The target is a carboxymuconolactone decarboxylase-like domain-containing protein from Actinomycetes, possibly a single domain of it.

Target sequence: MTASEETVDAQRQKGLDMMSKVYGWEFADGPGAFFAHTADHLFGEVWTREELSVRDRRLLLLGALAGSGQVDVAEIQAGAALGNGELTPGQLEEVALFLCYYVGWPIGTKMNTVIGKAIRDHAKSQQ

The binder is a 64-residue minibinder with this starting sequence: SKAPNFIEFEVLLLYAKAMKKAEKEGDEEEFQEAYDDMVEYFSSKGFSEEDIEELYDLGMSLFK

Modelled complex:
């Protein structure tokens, strides 16, 4: 069996497994070329590269989301970081504080609000 | 035929998850709000109605 014969199904499952870790959800497979490139390559290959851990990549992603003003999406990433044990509530609070100085206090305050919500939701799930 | 960038894809997932939750709870008002918000977001990014329908189908397919 060569690598080409391990099929798109094996690579697709690798991508879906990483998507589940990145978002903290379970995913079914999806159709289309965009999703194939997203699942097979971005999640199945790029996110799995060892030079940066999933935690390090998530910190970069939180910065990118704050910089683009996509605050609601950042809550998803914060929740997954807590659920996977990658970051503590205190570390996530530090992320929100640090970002205020680079993205400004209007966006930084919104980031702090959604991170706080992720922390409270996580604490409830631990009860 | 317009493909989303990765941040736009994450936004699609946010709305699709909300719509799936509303569907399971039978909350038609919450479902319609999430759908309208998704359409507004992608329209603001230059996606056509046809492209948005394809994104909707993709997003809904990814959640059980």
């Amino acid at each position: 069996m060569t690598a080409s014969e391990e099929t798109v199904d094996a690579q697709r499952q690798k991508g879906l497994d990483m998507m589940s870790k990145v978002y903290g959800w379970e995913f079914a497979d999806g159709p289309g070329a965009f999703f194939a490139h997203t699942a097979d390559h971005l999640f199945g290959e790029v996110w799995t590269r060892e030079e940066l851990s999933v935690r390090d990549r998530r910190l970069l992603l939180l910065g990118a989301l704050a910089g683009s003003g996509q605050v609601d999406v950042a809550e998803i990433q914060a929740g997954a970081a807590l659920g996977n044990g990658e970051l503590t509530p205190g570390q996530l609070e530090e992320v929100a504080l640090f970002l205020c100085y680079y993205v400004g206090w209007p966006i930084g305050t919104k980031m702090n609000t959604v991170i706080g919500k992720a922390i409270r939701d996580h604490a409830k799930s631990q009860q | 035929s317009k493909a989303p960038n990765f941040i736009e894809f994450e936004v699609l997932l946010l709305y699709a998850k909300a719509m799936k939750k509303a569907e399971k709870e039978g909350d038609e008002e919450e479902f319609q709000e999430a759908y309208d918000d998704m359409v507004e977001y992608f329209s603001s990014k230059g996606f056509s109605e046809e492209d948005i329908e394809e994104l909707y189908d993709l997003g809904m397919s990814l959640f059980k």

The target's site is largely hydrophobic. Its helices present M19, Y23, F34, F35, T38, L42, F43, L65 and V73 along with the acidic D72, while loops supply W25, F27, A28 and Q70. The binder meets it mainly through helix 1, the end of helix 3 and the adjoining loops.

All structures and binding outcomes here come from computation rather than measurement. Each candidate makes substitutions in the working design, the best binder so far, and is compared with it.

## Candidate 1

Q: Binder E10 rests against target Y23 and V73, and binder K17 against target W25. What do E10G and K17R do?

A: Predicted binding is much stronger, and both enter the working design. Glycine only grazes the same neighbors, while arginine keeps the tryptophan contact. Binder A3 and L14 gain contacts with target F34 and D72, respectively, and binder V11 loses target V73. Removing a charge from a hydrophobic spot plausibly helps, though neither substitution is tested alone.

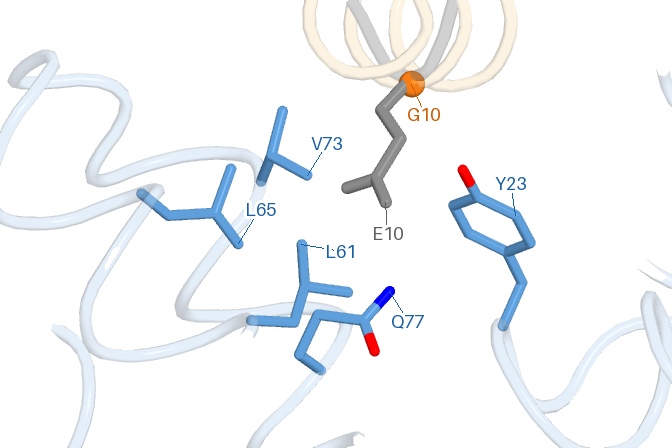
E10G is shown near target Y23, L65 and V73, with the old side chain gray, the new one orange and target residues blue. Each close-up shows one of several predicted models, with close polar atoms joined by dashes; some don't hold up in repeat predictions, and the text doesn't count them.

## Candidate 2

Q: Binder A3, in a loop, touches target F34. How does A3E fare?

A: It ranks about the same and is not kept. Glutamate touches the same ring, perhaps leaving its charge in solvent.

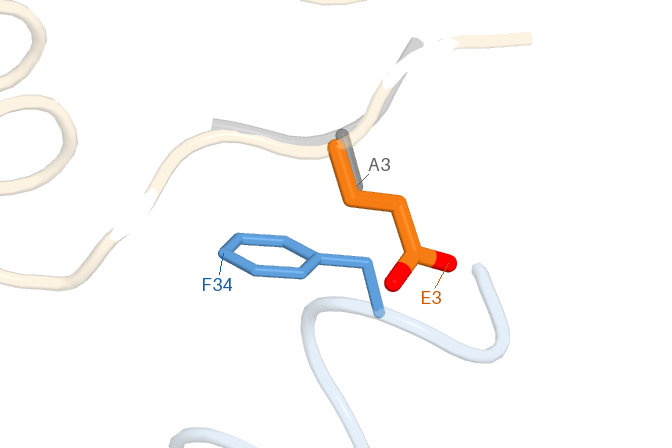
A3E is shown beside target F34.

## Candidate 3

Q: Binder A3 touches target F34, binder L13 meets target Y23 and F27, and binder R17 meets target W25. What follows from A3S, L13M and R17A?

A: The candidate ranks far lower and is dropped. No reliable bound arrangement emerges, so contacts cannot explain why. Poorer packing against the aromatic rings is one possibility.

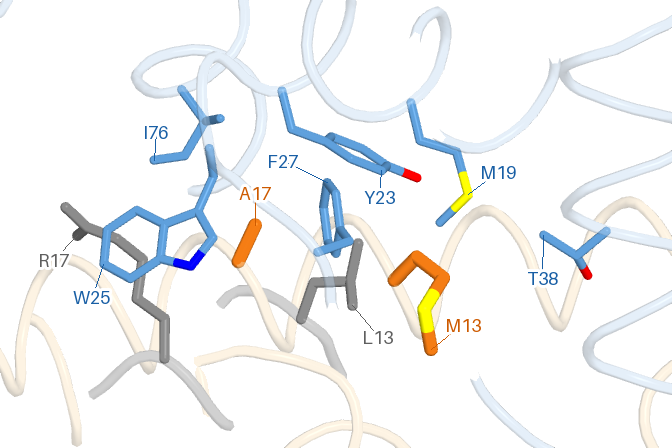
L13M and R17A are shown with target Y23, W25 and F27.

## Candidate 4

Q: Binder L13 contacts target Y23 and F27, and binder L58 covers target F34 and F35. Binder L62 touches target F35 and shares a backbone hydrogen bond with target A28. What about L13Y, L58Y and L62Y?

A: The calculation strongly disfavors them, and they are discarded. The binder cannot be placed with confidence. Tyrosines may be too bulky or polar for at least one of these spaces.

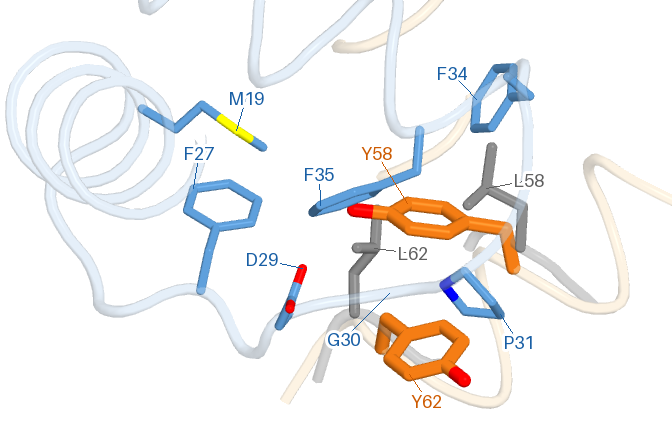
L58Y and L62Y are shown near target F27, F34 and F35.

## Candidate 5

Q: Binder F6 now lies against target F34, T38 and L42, and binder F63 against target W25 and F27. What happens with F6L and F63A?

A: Predicted affinity decreases sharply, so the working design stands. There is no dependable model of the complex, but shrinking both rings probably removes hydrophobic packing at separate parts of the site.

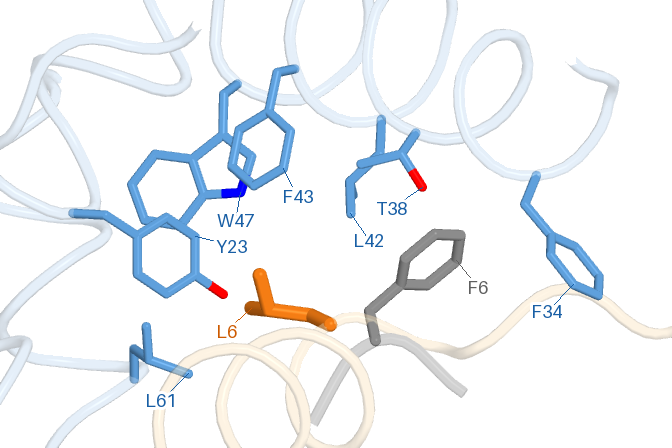
F6L is shown among target F34, T38, L42 and F43.

## Candidate 6

Q: Binder A3 touches target F34, binder Y41 in helix 2 brushes target Q70, and binder E53 in helix 3 has no lasting contact. How do A3E, Y41F and E53Q compare?

A: The candidate ranks higher, and all three are carried forward. Their contacts are unchanged and do not explain the gain. Since A3E alone is neutral, the other substitutions or the combination may be responsible.

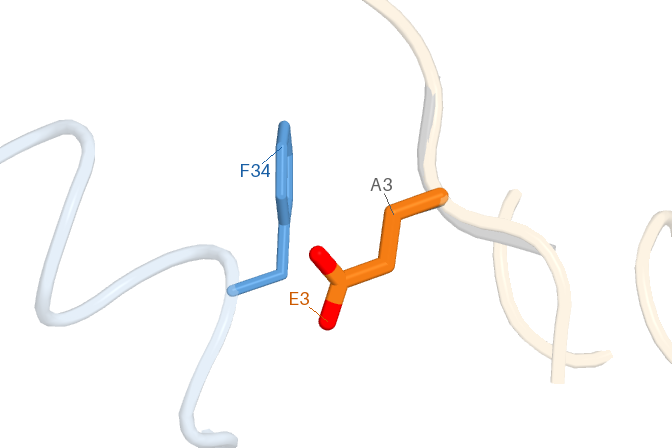
A3E is shown next to target F34.

## Candidate 7

Q: Binder F9, in helix 1, sits among target M19, F34, F35, T38 and F43. What does F9I do?

A: It is predicted to destabilize the complex greatly and is rejected. Isoleucine reaches only target F34 and T38, and binder F6 also loses target F34. A shorter, branched side chain apparently cannot fill this pocket, however hydrophobic it is.

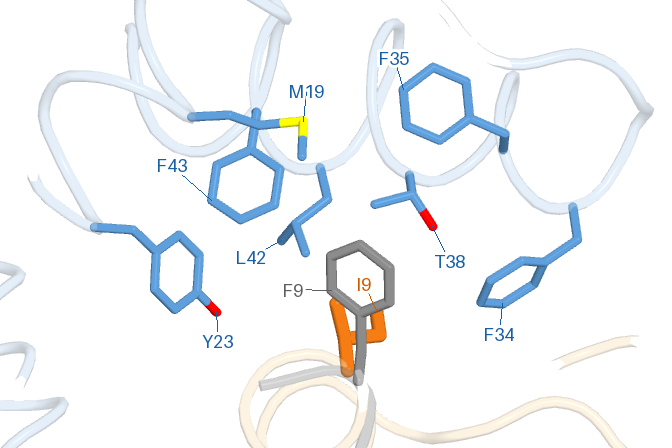
F9I is shown with target M19, F34, F35, T38 and F43.

## Candidate 8

Q: Binder E3 touches target F34, binder I7 meets target A64, L65 and Q70, and binder G10 grazes target Y23 and V73. What comes of E3V, I7H and G10V?

A: Predicted binding is much weaker, and none is kept. Binder V3 retains its contact, and binder V10 presses on the neighbors that glycine grazes. Histidine keeps target Q70 and hydrogen bonds to D72, but leaves A64 and L65. Binder L13 and L14 gain target W25, while binder F6, F9 and V11 lose contacts, suggesting that helix 1 shifts.

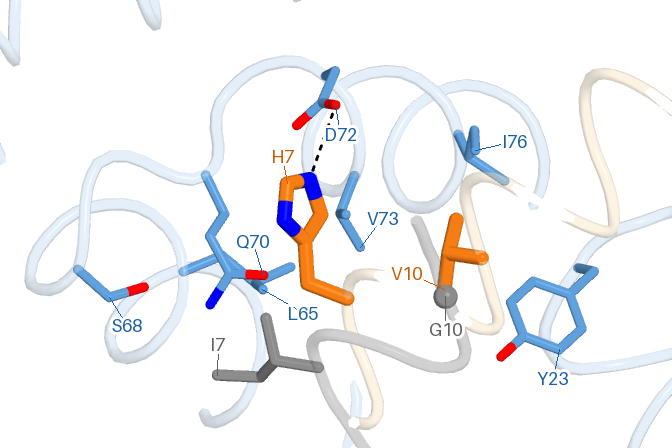
I7H and G10V are shown near target Y23, L65, Q70, D72 and V73.

## Candidate 9

Q: Binder E3 touches target F34, binder L13 meets target Y23 and F27, and binder S61 skims the target loop from A28 to P31. How do E3A, L13E and S61E fare?

A: They rank far lower and are set aside, with no trustworthy bound structure. Alanine is already tolerated at binder position 3, so the new charges are likelier causes, particularly the one facing aromatic rings at position 13.

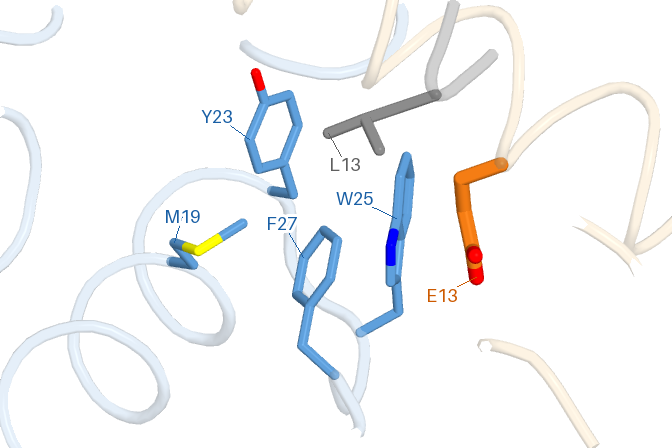
L13E is shown with target M19, Y23, W25 and F27.

## Candidate 10

Q: Binder L14 lies against target D72 and V73. What is the effect of L14R?

A: Predicted affinity is essentially unchanged, and leucine stays. Arginine forms a salt bridge with target D72 and trades V73 for I76. The cost of stripping water from the charges may offset their attraction.

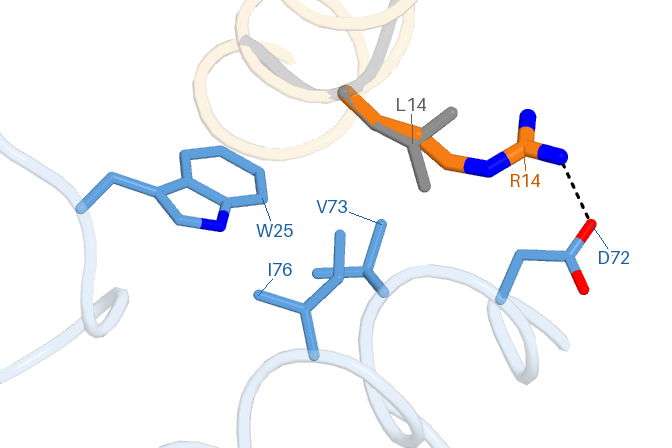
L14R is shown beside target D72, V73 and I76.

## Candidate 11

Q: Binder R17 rests on target W25, while binder F41 and S61 lightly touch target Q70 and the A28 to P31 loop, respectively. What about R17Y, F41S and S61T?

A: The calculation disfavors them, and the working design stays. Tyrosine and threonine keep the old contacts, but serine has no steady partner. Binder I7, V11 and L58 lose target A64, Q70 and F34, respectively. Removing the helix 2 ring might loosen the binder, though the cause is not isolated.

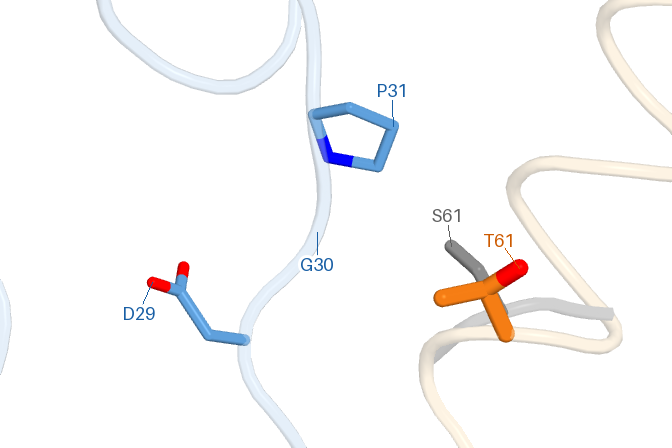
S61T is shown beside target D29, G30 and P31.

## Candidate 12

Q: Binder F9 fills the pocket of target M19, F34, F35, T38 and F43. Binder G10 grazes target Y23 and V73, and binder L14 meets target D72 and V73. What do F9Y, G10S and L14V do?

A: Predicted affinity decreases greatly, and all are dropped. Serine packs against glycine's neighbors and hydrogen bonds to target Y23. However, valine retains only target V73, and the new tyrosine only target F34 and T38. The pocket may have no place for a hydroxyl.

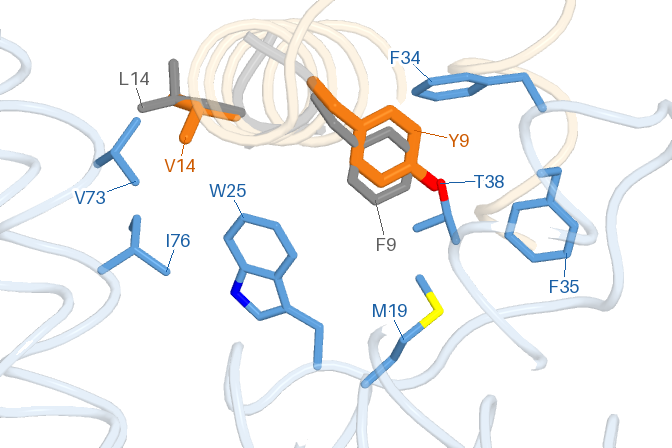
F9Y and L14V are shown with target M19, F34, F35, T38 and V73.

## Candidate 13

Q: Binder F6 contacts target F34, T38 and L42. How does F6L fare alone?

A: Predicted binding is weaker, so it is not kept. Leucine reaches only target L42, apparently with nothing to offset the lost packing. The drop is milder than in candidate 5, suggesting that F63A contributes there.

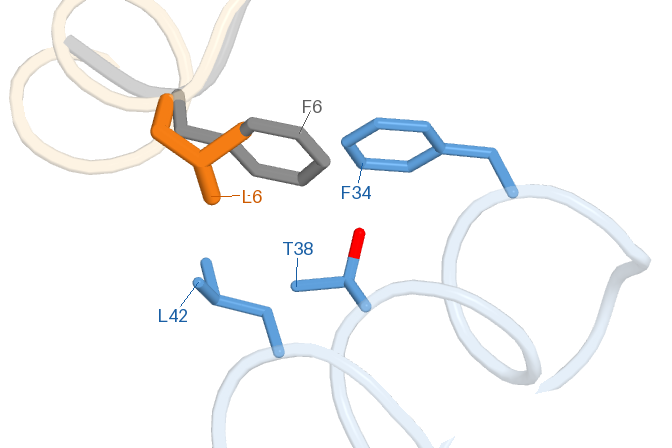
F6L is shown near target F34, T38 and L42.

## Candidate 14

Q: With binder F6 still against target F34, T38 and L42, what does F6P do?

A: It is predicted to stabilize the complex and joins the working design. Proline, like leucine, touches only target L42, so contacts do not explain the difference. Near the start of helix 1, proline's restricted backbone may help preorganize the helix.

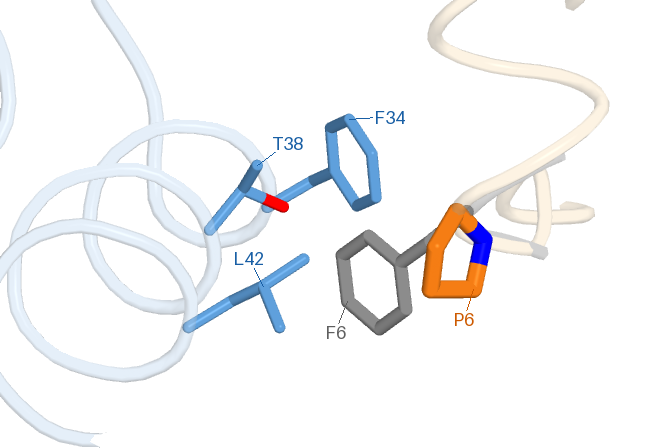
F6P is shown near target F34, T38 and L42.

## Candidate 15

Q: Binder L13 meets target Y23 and F27, and binder L58 meets target F34 and F35. What follows from L13N and L58D?

A: The pair is strongly disfavored by the calculation and discarded. No convincing binding mode appears. Polar side chains probably suit these aromatic surfaces poorly, since burial costs them their hydrogen bonds to water.

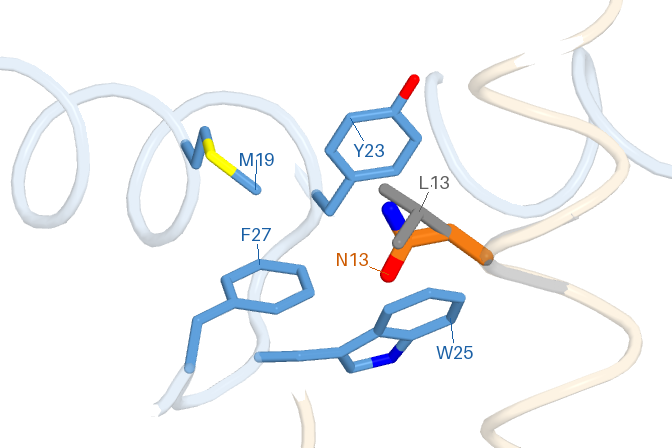
L13N, laid onto the earlier design's pose, is shown with target Y23, W25 and F27.

## Candidate 16

Q: Binder E3 touches target F34, while binder L62 contacts target F35 and the A28 backbone. How do E3F and L62W compare?

A: The candidate ranks far lower and is rejected. The old contacts persist, including the backbone hydrogen bond, and tryptophan adds target F27. Contacts leave this result unexplained, though the extra bulk may cause strain.

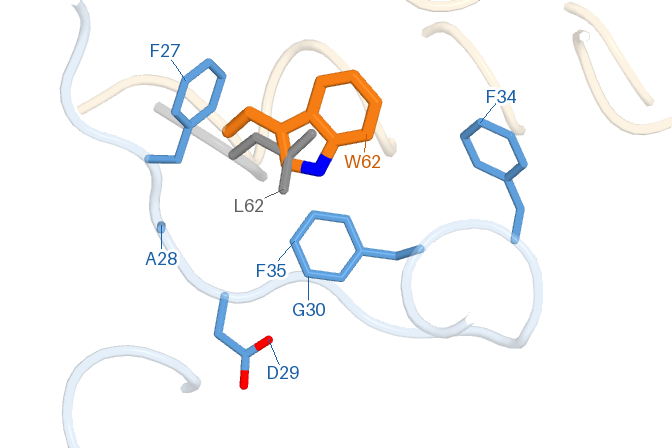
L62W is shown among target F27, A28 and F35.

## Candidate 17

Q: Binder G10 grazes target Y23 and V73, and binder S61 skims target A28 to P31. What happens with G10Q and S61A?

A: Predicted affinity decreases, and neither is kept. Glutamine packs against target Y23, V73 and Q77, hydrogen bonding to Q77 and the V73 backbone. Alanine no longer brushes target G30, and binder I7 loses target A64. The new bonds may not repay crowding at position 10, although S61A could also contribute.

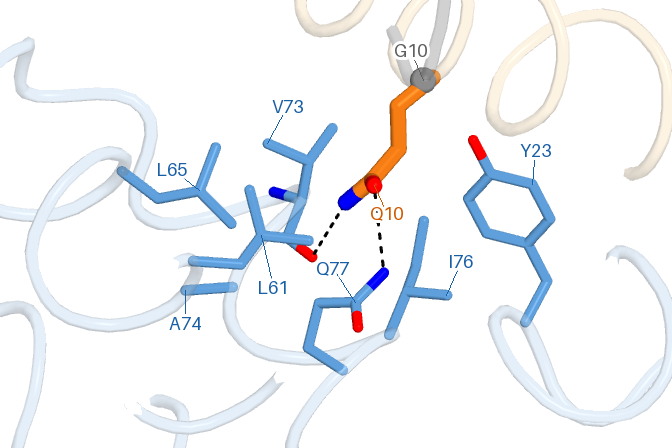
G10Q is shown with target Y23, V73 and Q77.

## What the predictions favor

The best design overall is candidate 14, carrying A3E, F6P, E10G, K17R, Y41F and E53Q. It ranks far higher than the start and has a confidently predicted interface.

Final sequence: SKEPNPIEFGVLLLYARAMKKAEKEGDEEEFQEAYDDMVEFFSSKGFSEEDIQELYDLGMSLFK

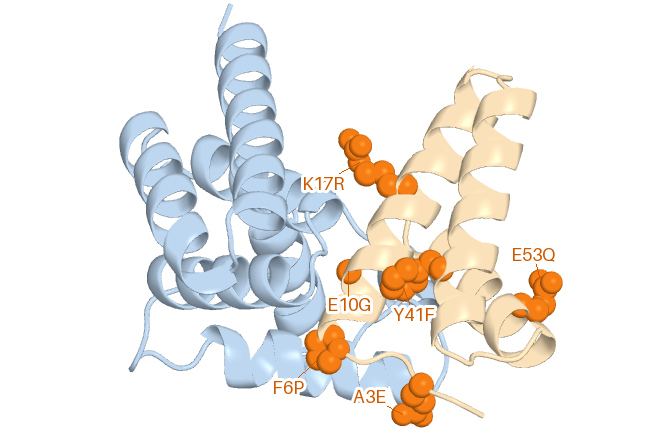
The final complex is shown with the target pale blue, the binder pale orange and side chains that differ from the start as orange spheres.

The predictions favor a closely fitted hydrophobic face. Binder position 9 prefers phenylalanine in the pocket of target M19, F34, F35, T38 and F43. Binder position 6 prefers proline to phenylalanine, and phenylalanine to leucine.

Other preferences are inferred from combined substitutions. In the binder, they point to glycine at 10, isoleucine at 7, leucines at 13, 58 and 62 against the target's aromatic rings, and phenylalanine at 63. Binder R17 covers target W25, and binder L62 holds a backbone hydrogen bond to target A28. There is more freedom at binder position 3, which accepts alanine or glutamate, and 14, which accepts leucine or arginine.

The calculations disfavor designs that shrink binder F9, enlarge G10, or put polar or bulky aromatic side chains at 13, 58 and 62. On this target, they appear to reward hydrophobic fit more than added hydrogen bonds or salt bridges.